# Fitting an antibody to a helix-turn-helix regulator

A lone tryptophan sits on a helix of the target, a helix-turn-helix transcriptional regulator from Liquorilactobacillus. It belongs to a site rich in isoleucine and phenylalanine, and the binder facing that site is an antibody Fv. All structures and changes in binding described here are predictions, not measurements.

Target sequence: MNDIKDNEKFDIASARVKAKLTQEQMSKRLGMSKRTYIKYEKGENFLRIDKAWKLAEICNIPFDRIIFFKGYYTSSVVKEPVTE

Starting antibody: VH: QVQLVQSGAEVKKPGSSVKVSCKASGGDFSDSGIGWVRQAPGQGLEWVGSVLTFAGKANYARKFQGRVTITADKSSNIAYMELTSLRFEDTAVYYCARIVFIYSRREQSYFYSVMAVWGQGTTVTVSS VL: QSALTQPPSASGSPGQSVTISCTGTYNDVRYIQVISWYQQHAGKVPKLMIFEVSKRPSGVPDRFSGSKSGNTASLTVSGLQAEDEADYYCSSAPKVLGPVVFGGGTKLTVL

Modelled complex:
């Protein structure tokens, strides 16, 4: 049963909901507009590490248990060569 | 361009303490970490510890736990490493390095760290 | 000993290719997925040459390349030049505020 808790991951939206915060409340605590914040929840932009760290602290969730980006957005913006 | 400039060389006696500074110039490091790496004469690189400048949180290698304190002052862009209860084997060059966080696009998405910019090093000699 | 194992030395003649290995013993595959390589000339500070196995920072020549297979990452220096003589360290730091691991280093000699 403890392994389930160790494997539990959150995305940005579920982390906020667990903390019982609205999008408006979270955006104010992160120092951004609600419109900007919603783009991060949708995976349209990348949170800077300082904002990502602050979000984890606000939610009282270990940083390593939050997935800040969906894989497709991260994969599609590579500008450097990838060799196999 | 960000540069890291460290305080000057130190000669210390066993049992004393040393505090090395690392100042970022030409930019800021508000979204960075500062790592400390030492190199004893003729030896390899050894991680001492790191601090997140934006959170003031630090972590240390197990062998230094209890003897090292790493801090960052955001207002001055200076990080510090203090090592206490110095021993002869603490004789080394101590580097600070700016840690850049990168989001991995491999199998599971996660942040990882690289030490992108290094200070010039501070020689600490522990001698009777 | 570090948990990243490198050969203590490697050598090659000008124009040849040399490969330096870095073998991990960690169960967490992330340690190999995000290997970085640092070059250190004698008396100088380390310089980042490769990150995330095979990516080059701006300004690093493309004759430096990286790869991995299983638990082993490799740095290949092709078209070897006298200036490539240095110590090379692999490193991994797969967690924010986690441990930073260095290999023991490899002294590359250009004959």
């Amino acid at each position: 049963m403890n392994d389930i808790k160790d494997n539990e991951k959150f995305d940005i939206a579920s982390a906020r909901v667990k903390a019982k915060l609205t999008q408006e409340q979270m955006s104010k605590r992160l120092g951004m507009s609600k419109r900007t914040y919603i783009k991060y929840e949708k995976g349209e932009n990348f949170l800077r590490i300082d904002k990502a760290w602050k979000l984890a602290e606000i939610c009282n969730i270990p940083f390593d248990r939050i997935i800040f980006f969906k894989g497709y957005y991260t994969s599609s913006v590579v500008k450097e060569p990838v060799t196999e | 361009q960000v540069q890291l400039v460290q305080s000057g060389a130190e000669v210390k006696k066993p049992g004393s303490s040393v505090k090395v500074s690392c100042k970022a110039s030409g930019g800021d490091f508000s979204d960075s970490g500062i790592g400390w790496v030492r190199q004893a004469p003729g030896q390899g690189l050894e991680w001492v510890g790191s601090v997140l400048t934006f959170a003031g949180k630090a972590n240390y290698a197990r062998k230094f736990q209890g003897r090292v304190t790493i801090t960052a002052d955001k207002s001055s862009n200076i990080a510090y490493m203090e090592l206490t209860s110095l021993r002869f084997e603490d004789t080394a060059v101590y580097y600070c390095a700016r840690i850049v966080f990168i989001y991995s696009r491999r199998e599971q998405s996660y942040f990882y760290s690289v030490m992108a910019v290094w200070g010039q090093g501070t020689t600490v000699t522990v001698s009777s | 000993q570090s948990a990243l194992t490198q050969p203590p030395s490697a050598s090659g003649s000008p124009g040849q290719s040399v490969t330096i290995s870095c073998t991990g013993t960690y169960n967490d595959v992330r340690y190999i997925q995000v290997i970085s390589w640092y070059q250190q000339h004698a008396g100088k500070v380390p310089k980042l040459m490769i990150f995330e196995v095979s990516k080059r920072p701006s300004g690093v020549p493309d004759r430096f390349s990286g790869s991995k297979s299983g638990n082993t990452a490799s740095l290949t220096v092709s078209g070897l030049q006298a200036e490539d003589e240095a110590d090379y360290y692999c490193s991994s730091a797969p967690k924010v505020l986690g441990p930073v691991v260095f290999g023991g280093g490899t002294k590359l000699t250009v004959l």

Numbering runs sequentially along each chain. Antibody residues are marked heavy or light, and unmarked residues belong to the target. Each round alters the template, meaning the best design so far.

## The H3 loop and its neighbors

Problem: What follows from isoleucine in place of heavy Phe101, in CDR-H3, and tyrosine in place of light Phe51, in the framework?

Solution: The calculation disfavors the pair. The tyrosine hydrogen-bonds to Glu80 and rests on Pro81, while the isoleucine keeps the contact with Ile49. These contacts do not explain the loss.

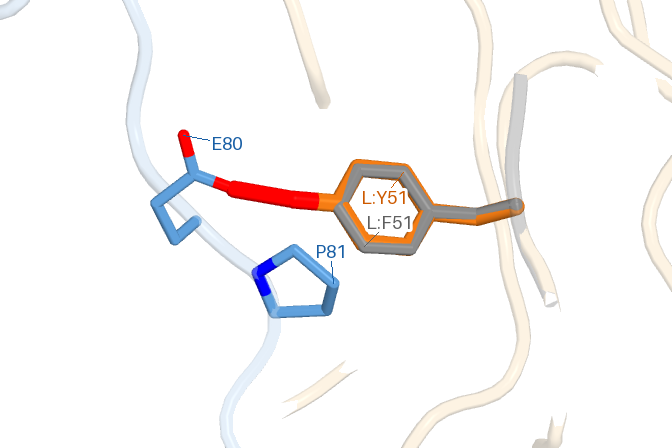
Tyrosine in place of light Phe51 near Glu80 and Pro81, with the old binder overlaid on the new pose (old side chain gray, new orange, target blue). Dashes in these pictures mark polar contacts in a single prediction; the description keeps to bonds found in a majority of the models.

Problem: How does H3 fare with phenylalanine in place of heavy Arg105 and glycine in place of heavy Ser109?

Solution: It is predicted to bind more tightly, and both changes enter the template. The arginine lay against Thr74, whereas the phenylalanine meets Phe46, Phe69 and Lys70. The glycine has no steady contact. A nonpolar ring plausibly suits these aromatic target loops, though neither change is tested alone.

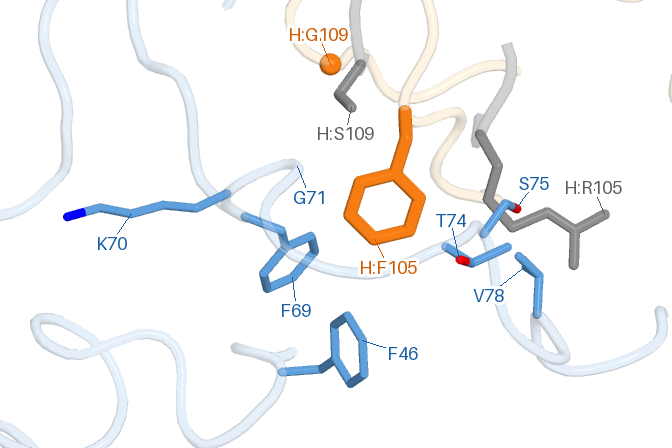
Phenylalanine in place of heavy Arg105 and glycine in place of heavy Ser109, near Phe46, Phe69, Lys70 and Thr74.

Problem: What about leucine in place of both heavy Tyr103 and heavy Phe105, with glutamine in place of heavy Tyr110?

Solution: This is a predicted gain, and all three carry forward. Heavy Leu103 gives up a hydrogen bond to the Phe69 backbone but nestles among Phe46, Phe68 and Phe69. Heavy Leu105 keeps Phe46 and Phe69 and trades Lys70 for Val78. Heavy Gln110 bonds to the Asp64 backbone, where tyrosine had no steady partner. Heavy Gly109 also pairs backbone to backbone with Phe68, suggesting that the whole loop seats better.

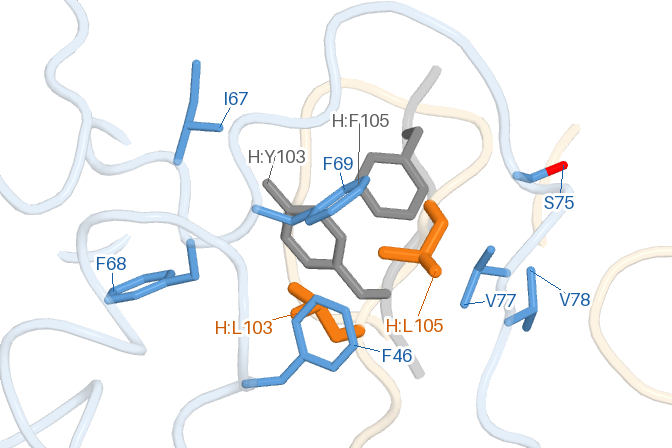
Leucine in place of heavy Tyr103 and heavy Phe105, beside Phe46, Phe68, Phe69 and Val78.

## The hydrophobic face and its bordering loops

Problem: What is the effect of lysine in place of heavy Leu52, in CDR-H2, and asparagine in place of heavy Phe101?

Solution: The predicted effect is strongly negative. The original side chains covered Trp53 and Ile49, respectively, and the variant cannot be placed reliably. Polar groups are probably poor partners for this greasy surface.

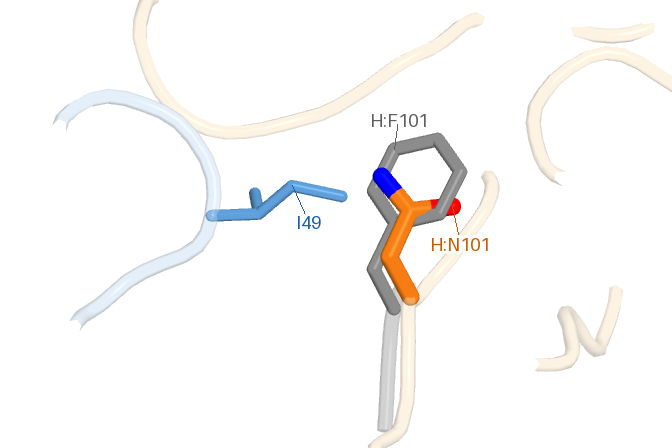
Asparagine in place of heavy Phe101 near Ile49, with the variant overlaid on the earlier pose.

Problem: How does the calculation treat leucine in place of heavy Phe111, in H3, and glycine in place of light Ser58, in CDR-L2?

Solution: It strongly disfavors them. The ring touched Ile49, Ala52, Phe63 and Phe68, but leucine reaches only Ile49 and Phe63. The pose moves, and heavy Leu103 and heavy Leu105 leave Phe46. Light position 58 only grazes the target either way, so the missing ring is the likelier cause.

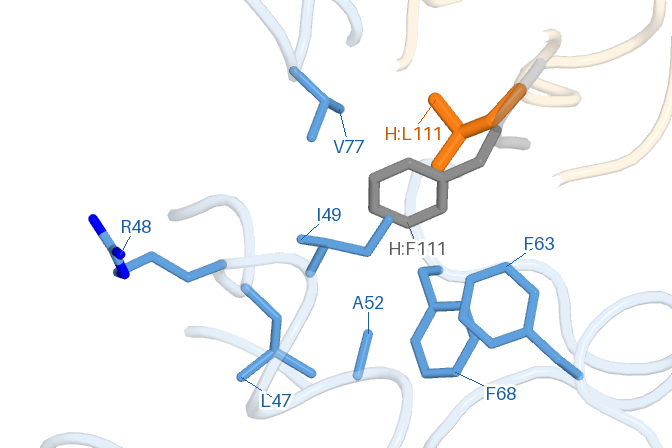
Leucine in place of heavy Phe111, among Ile49, Ala52, Phe63 and Phe68.

Problem: What happens with proline in place of heavy Leu105 and threonine in place of heavy Gln110?

Solution: Binding is predicted to weaken. Proline merely brushes Phe69, where leucine lay against it, Phe46 and Val78. Threonine loses the hydrogen bond to the Asp64 backbone, perhaps because it is too short.

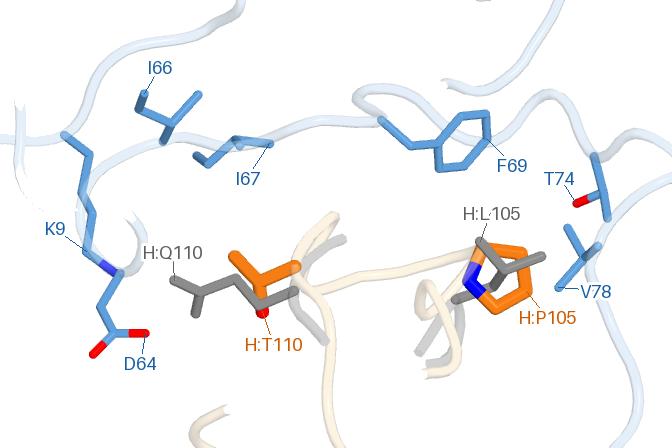
Proline in place of heavy Leu105 and threonine in place of heavy Gln110, near Asp64, Ile66 and Phe69.

Problem: What comes of valine in place of heavy Ser30, glutamate in place of heavy Gly109 and aspartate in place of light Val96?

Solution: The predicted loss is large, and no dependable pose emerges. In the template, the serine skims Asp50, the glycine bonds to the Phe68 backbone, and light Val96, in CDR-L3, contacts Ile49, Trp53 and Phe63. Burying acids at the latter two spots would likely be costly, but the three effects cannot be separated.

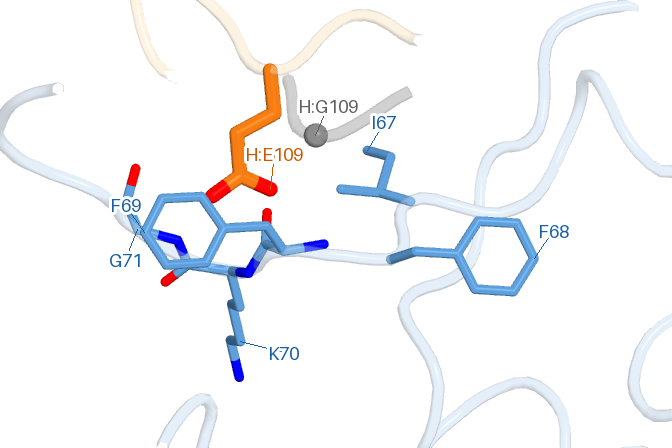
Glutamate in place of heavy Gly109 near Phe68 and Phe69, with the variant overlaid on the earlier pose.

Problem: How do methionine in place of heavy Leu52, valine in place of heavy Phe54 and tryptophan in place of heavy Phe101 fare together?

Solution: They are disfavored by the calculation. Methionine keeps Trp53 and adds Ile49, and tryptophan stays on Ile49. Valine retains Asp50 but loses Ile49 and Trp53, so shrinking that H2 side chain may outweigh the rest.

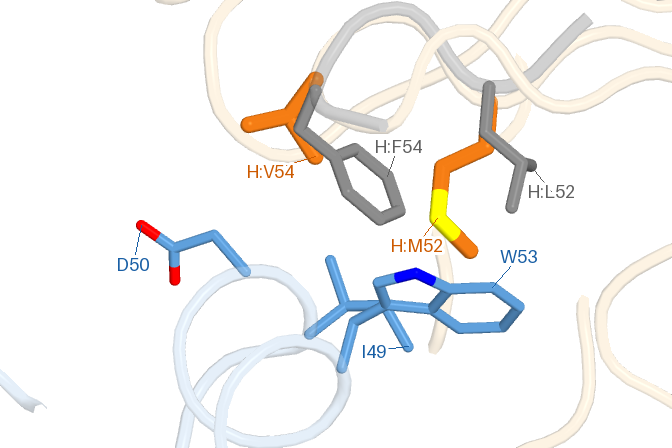
Valine in place of heavy Phe54 and methionine in place of heavy Leu52, beside Ile49, Asp50 and Trp53.

Problem: What about threonine in place of heavy Leu103 and isoleucine in place of heavy Phe111?

Solution: This variant is predicted to bind far more weakly. Threonine touches Phe69 and Ser76 but misses Phe46 and Phe68, while isoleucine holds only Phe63. The backbone bond from heavy Gly109 to Phe68 also disappears. These smaller, beta-branched residues seem unable to fill the aromatic patch.

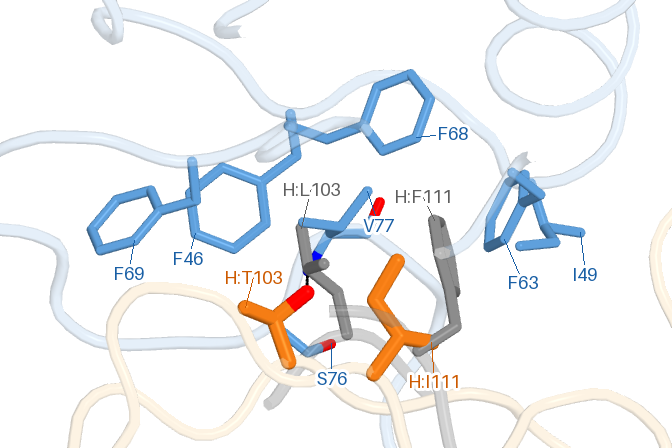
Threonine in place of heavy Leu103 and isoleucine in place of heavy Phe111, near Phe46, Phe63, Phe68 and Phe69.

## The polar rim and exposed backbone

Problem: What follows from asparagine in place of heavy Asp31, in CDR-H1, and valine in place of heavy Glu107, in H3?

Solution: The predicted effect is positive, and both join the template. Asparagine still leans on Arg48 but exchanges their salt bridge for a hydrogen bond to the Asp50 backbone. Heavy position 107 has no steady contact before or after. As the pose shifts, heavy Gln110 adds a bond to the Ile66 backbone, and heavy Leu105 trades Phe46 and Val78 for Lys70. The new hydrogen bonds may account for the gain.

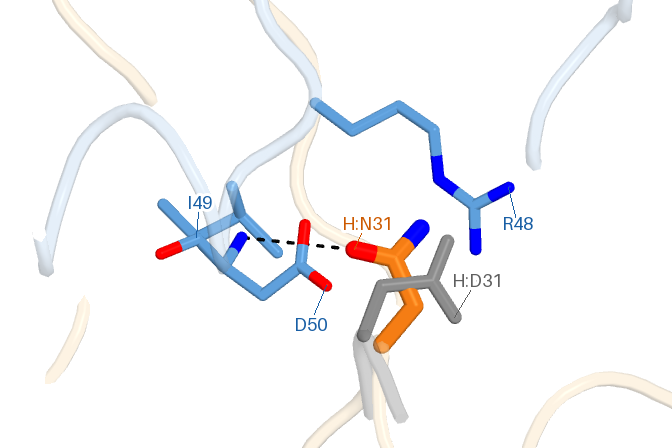
Asparagine in place of heavy Asp31, beside Arg48, Ile49 and Asp50.

Problem: What happens with proline in place of heavy Gln110 and arginine in place of light Phe51?

Solution: The round brings a large predicted loss. Proline touches Phe63 and Asp64 but cannot donate glutamine's hydrogen bonds. Arginine gives up the ring's contact with Val82, the pose moves, and heavy Gly109 loses its bond to Phe68. Disrupted backbone bonding probably contributes.

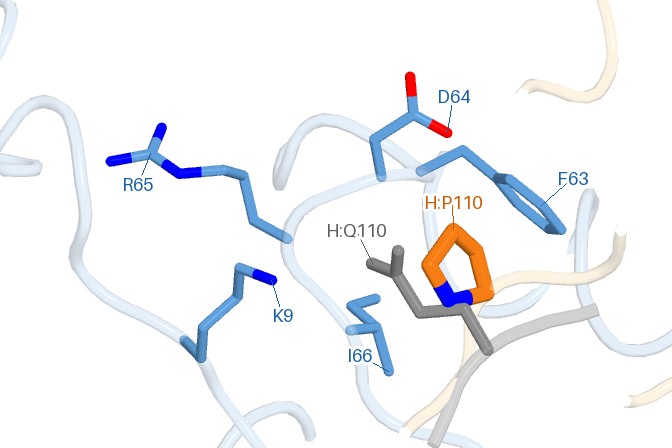
Proline in place of heavy Gln110, near Phe63, Asp64 and Ile66.

## H3 against the phenylalanine cluster

Problem: What is the effect of phenylalanine in place of heavy Leu103, leucine in place of heavy Gly109 and isoleucine in place of heavy Val114?

Solution: The calculation strongly disfavors the set. Phenylalanine misses Phe68, and leucine loses glycine's backbone bonds to Phe68 and Phe69. Isoleucine gains Val82, but in the altered pose heavy Asn31 releases Asp50, and heavy Gln110 swaps Asp64 for Phe68. Close backbone pairing may leave no room for a side chain at heavy position 109.

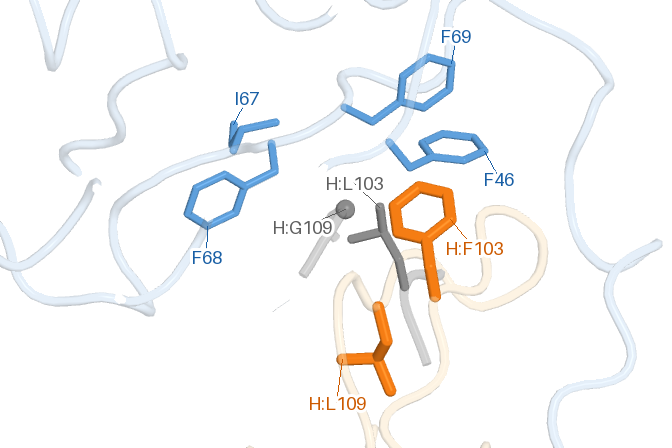
Phenylalanine in place of heavy Leu103 and leucine in place of heavy Gly109, near Phe46, Phe68 and Phe69.

Problem: What if two starting residues return, aspartate in place of heavy Asn31 and tyrosine in place of heavy Leu103?

Solution: The predicted effect is negative. The pose shifts, and aspartate leaves Arg48 and Asp50 for a salt bridge with Lys79. Tyrosine keeps leucine's partners and adds a bond to the Leu47 backbone, so the contacts offer no clear explanation.

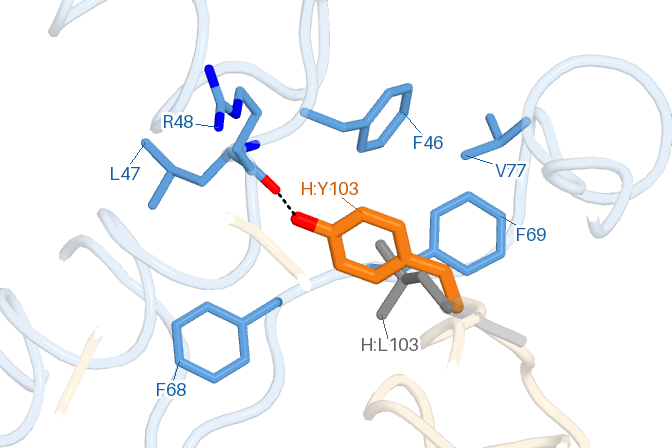
Tyrosine in place of heavy Leu103, beside Phe46, Leu47, Phe68 and Phe69.

Problem: How do valine in place of heavy Lys57, in H2, and isoleucine in place of heavy Leu105 fare?

Solution: Predicted binding is about unchanged, and the template stays. Valine only skims Trp53, on which lysine rested. Isoleucine grazes Phe69 and Gly71, whereas leucine lay on Phe69 and Lys70. Close packing at these positions appears dispensable.

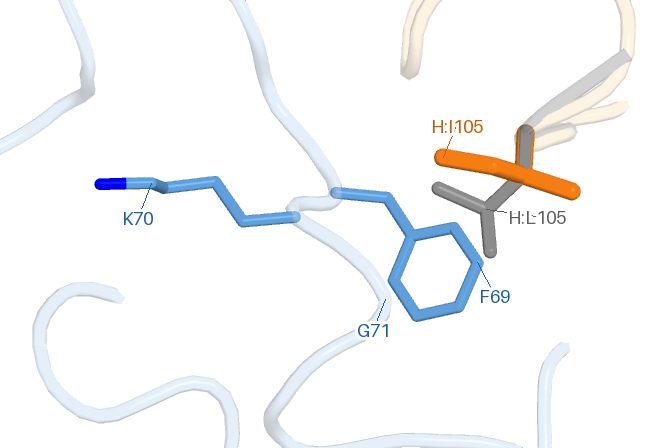
Isoleucine in place of heavy Leu105, near Phe69, Lys70 and Gly71.

Problem: What comes of aspartate in place of heavy Leu105 and asparagine in place of heavy Phe111?

Solution: Much weaker binding is predicted. Aspartate keeps only Lys70, and asparagine replaces the ring's packing with a hydrogen bond to the Phe63 backbone. The pose moves, and heavy Gly109 loses its backbone pairing. The new polar bond apparently cannot repay the lost hydrophobic burial.

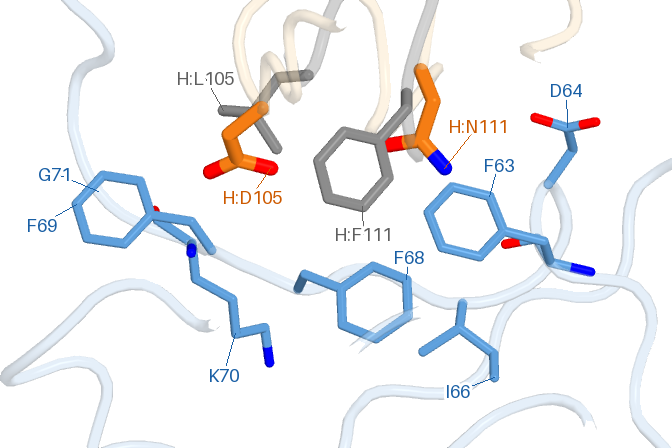
Aspartate in place of heavy Leu105 and asparagine in place of heavy Phe111 near Phe63, Phe68 and Lys70, with the old binder overlaid on the new pose.

## The whole interface

The best design comes from round ten and is predicted to bind far more tightly than the start. Its changes are all in the heavy chain: Asn31, Leu103, Leu105, Val107, Gly109 and Gln110.

Final antibody: VH: QVQLVQSGAEVKKPGSSVKVSCKASGGDFSNSGIGWVRQAPGQGLEWVGSVLTFAGKANYARKFQGRVTITADKSSNIAYMELTSLRFEDTAVYYCARIVFILSLRVQGQFYSVMAVWGQGTTVTVSS VL: QSALTQPPSASGSPGQSVTISCTGTYNDVRYIQVISWYQQHAGKVPKLMIFEVSKRPSGVPDRFSGSKSGNTASLTVSGLQAEDEADYYCSSAPKVLGPVVFGGGTKLTVL

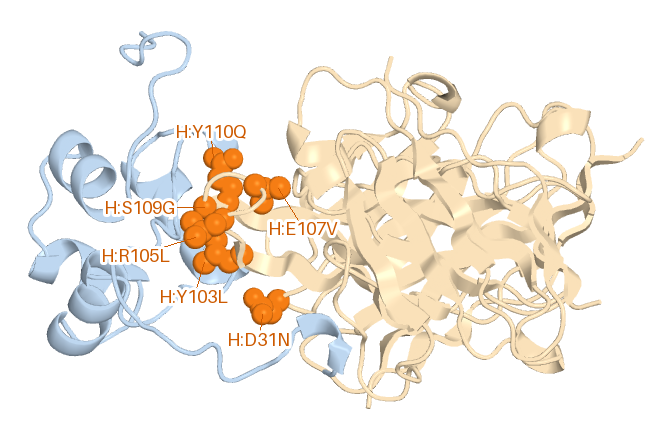
The final complex, with the target pale blue, the antibody pale orange and side chains that differ from the start as orange spheres.

The predictions favor a hydrophobic center edged by hydrogen bonds to the target's backbone, although each position's role is inferred from grouped changes. They favor phenylalanine at heavy 111, against Ile49, Ala52, Phe63 and Phe68, with light Val96 also on Phe63. Heavy Leu52, heavy Phe54 and heavy Phe101 supply nonpolar cover for the Ile49 and Trp53 face. Leucine suits heavy 103 among the target's phenylalanines, while heavy 105 accepts leucine or isoleucine.

For backbone bonding, the predictions favor glycine at heavy 109, glutamine at heavy 110 and asparagine at heavy 31. They argue against shrinking the rings at heavy 54 and 111, putting bulk at heavy 109 or proline at heavy 105 or 110, and bringing polar or charged groups into the hydrophobic center.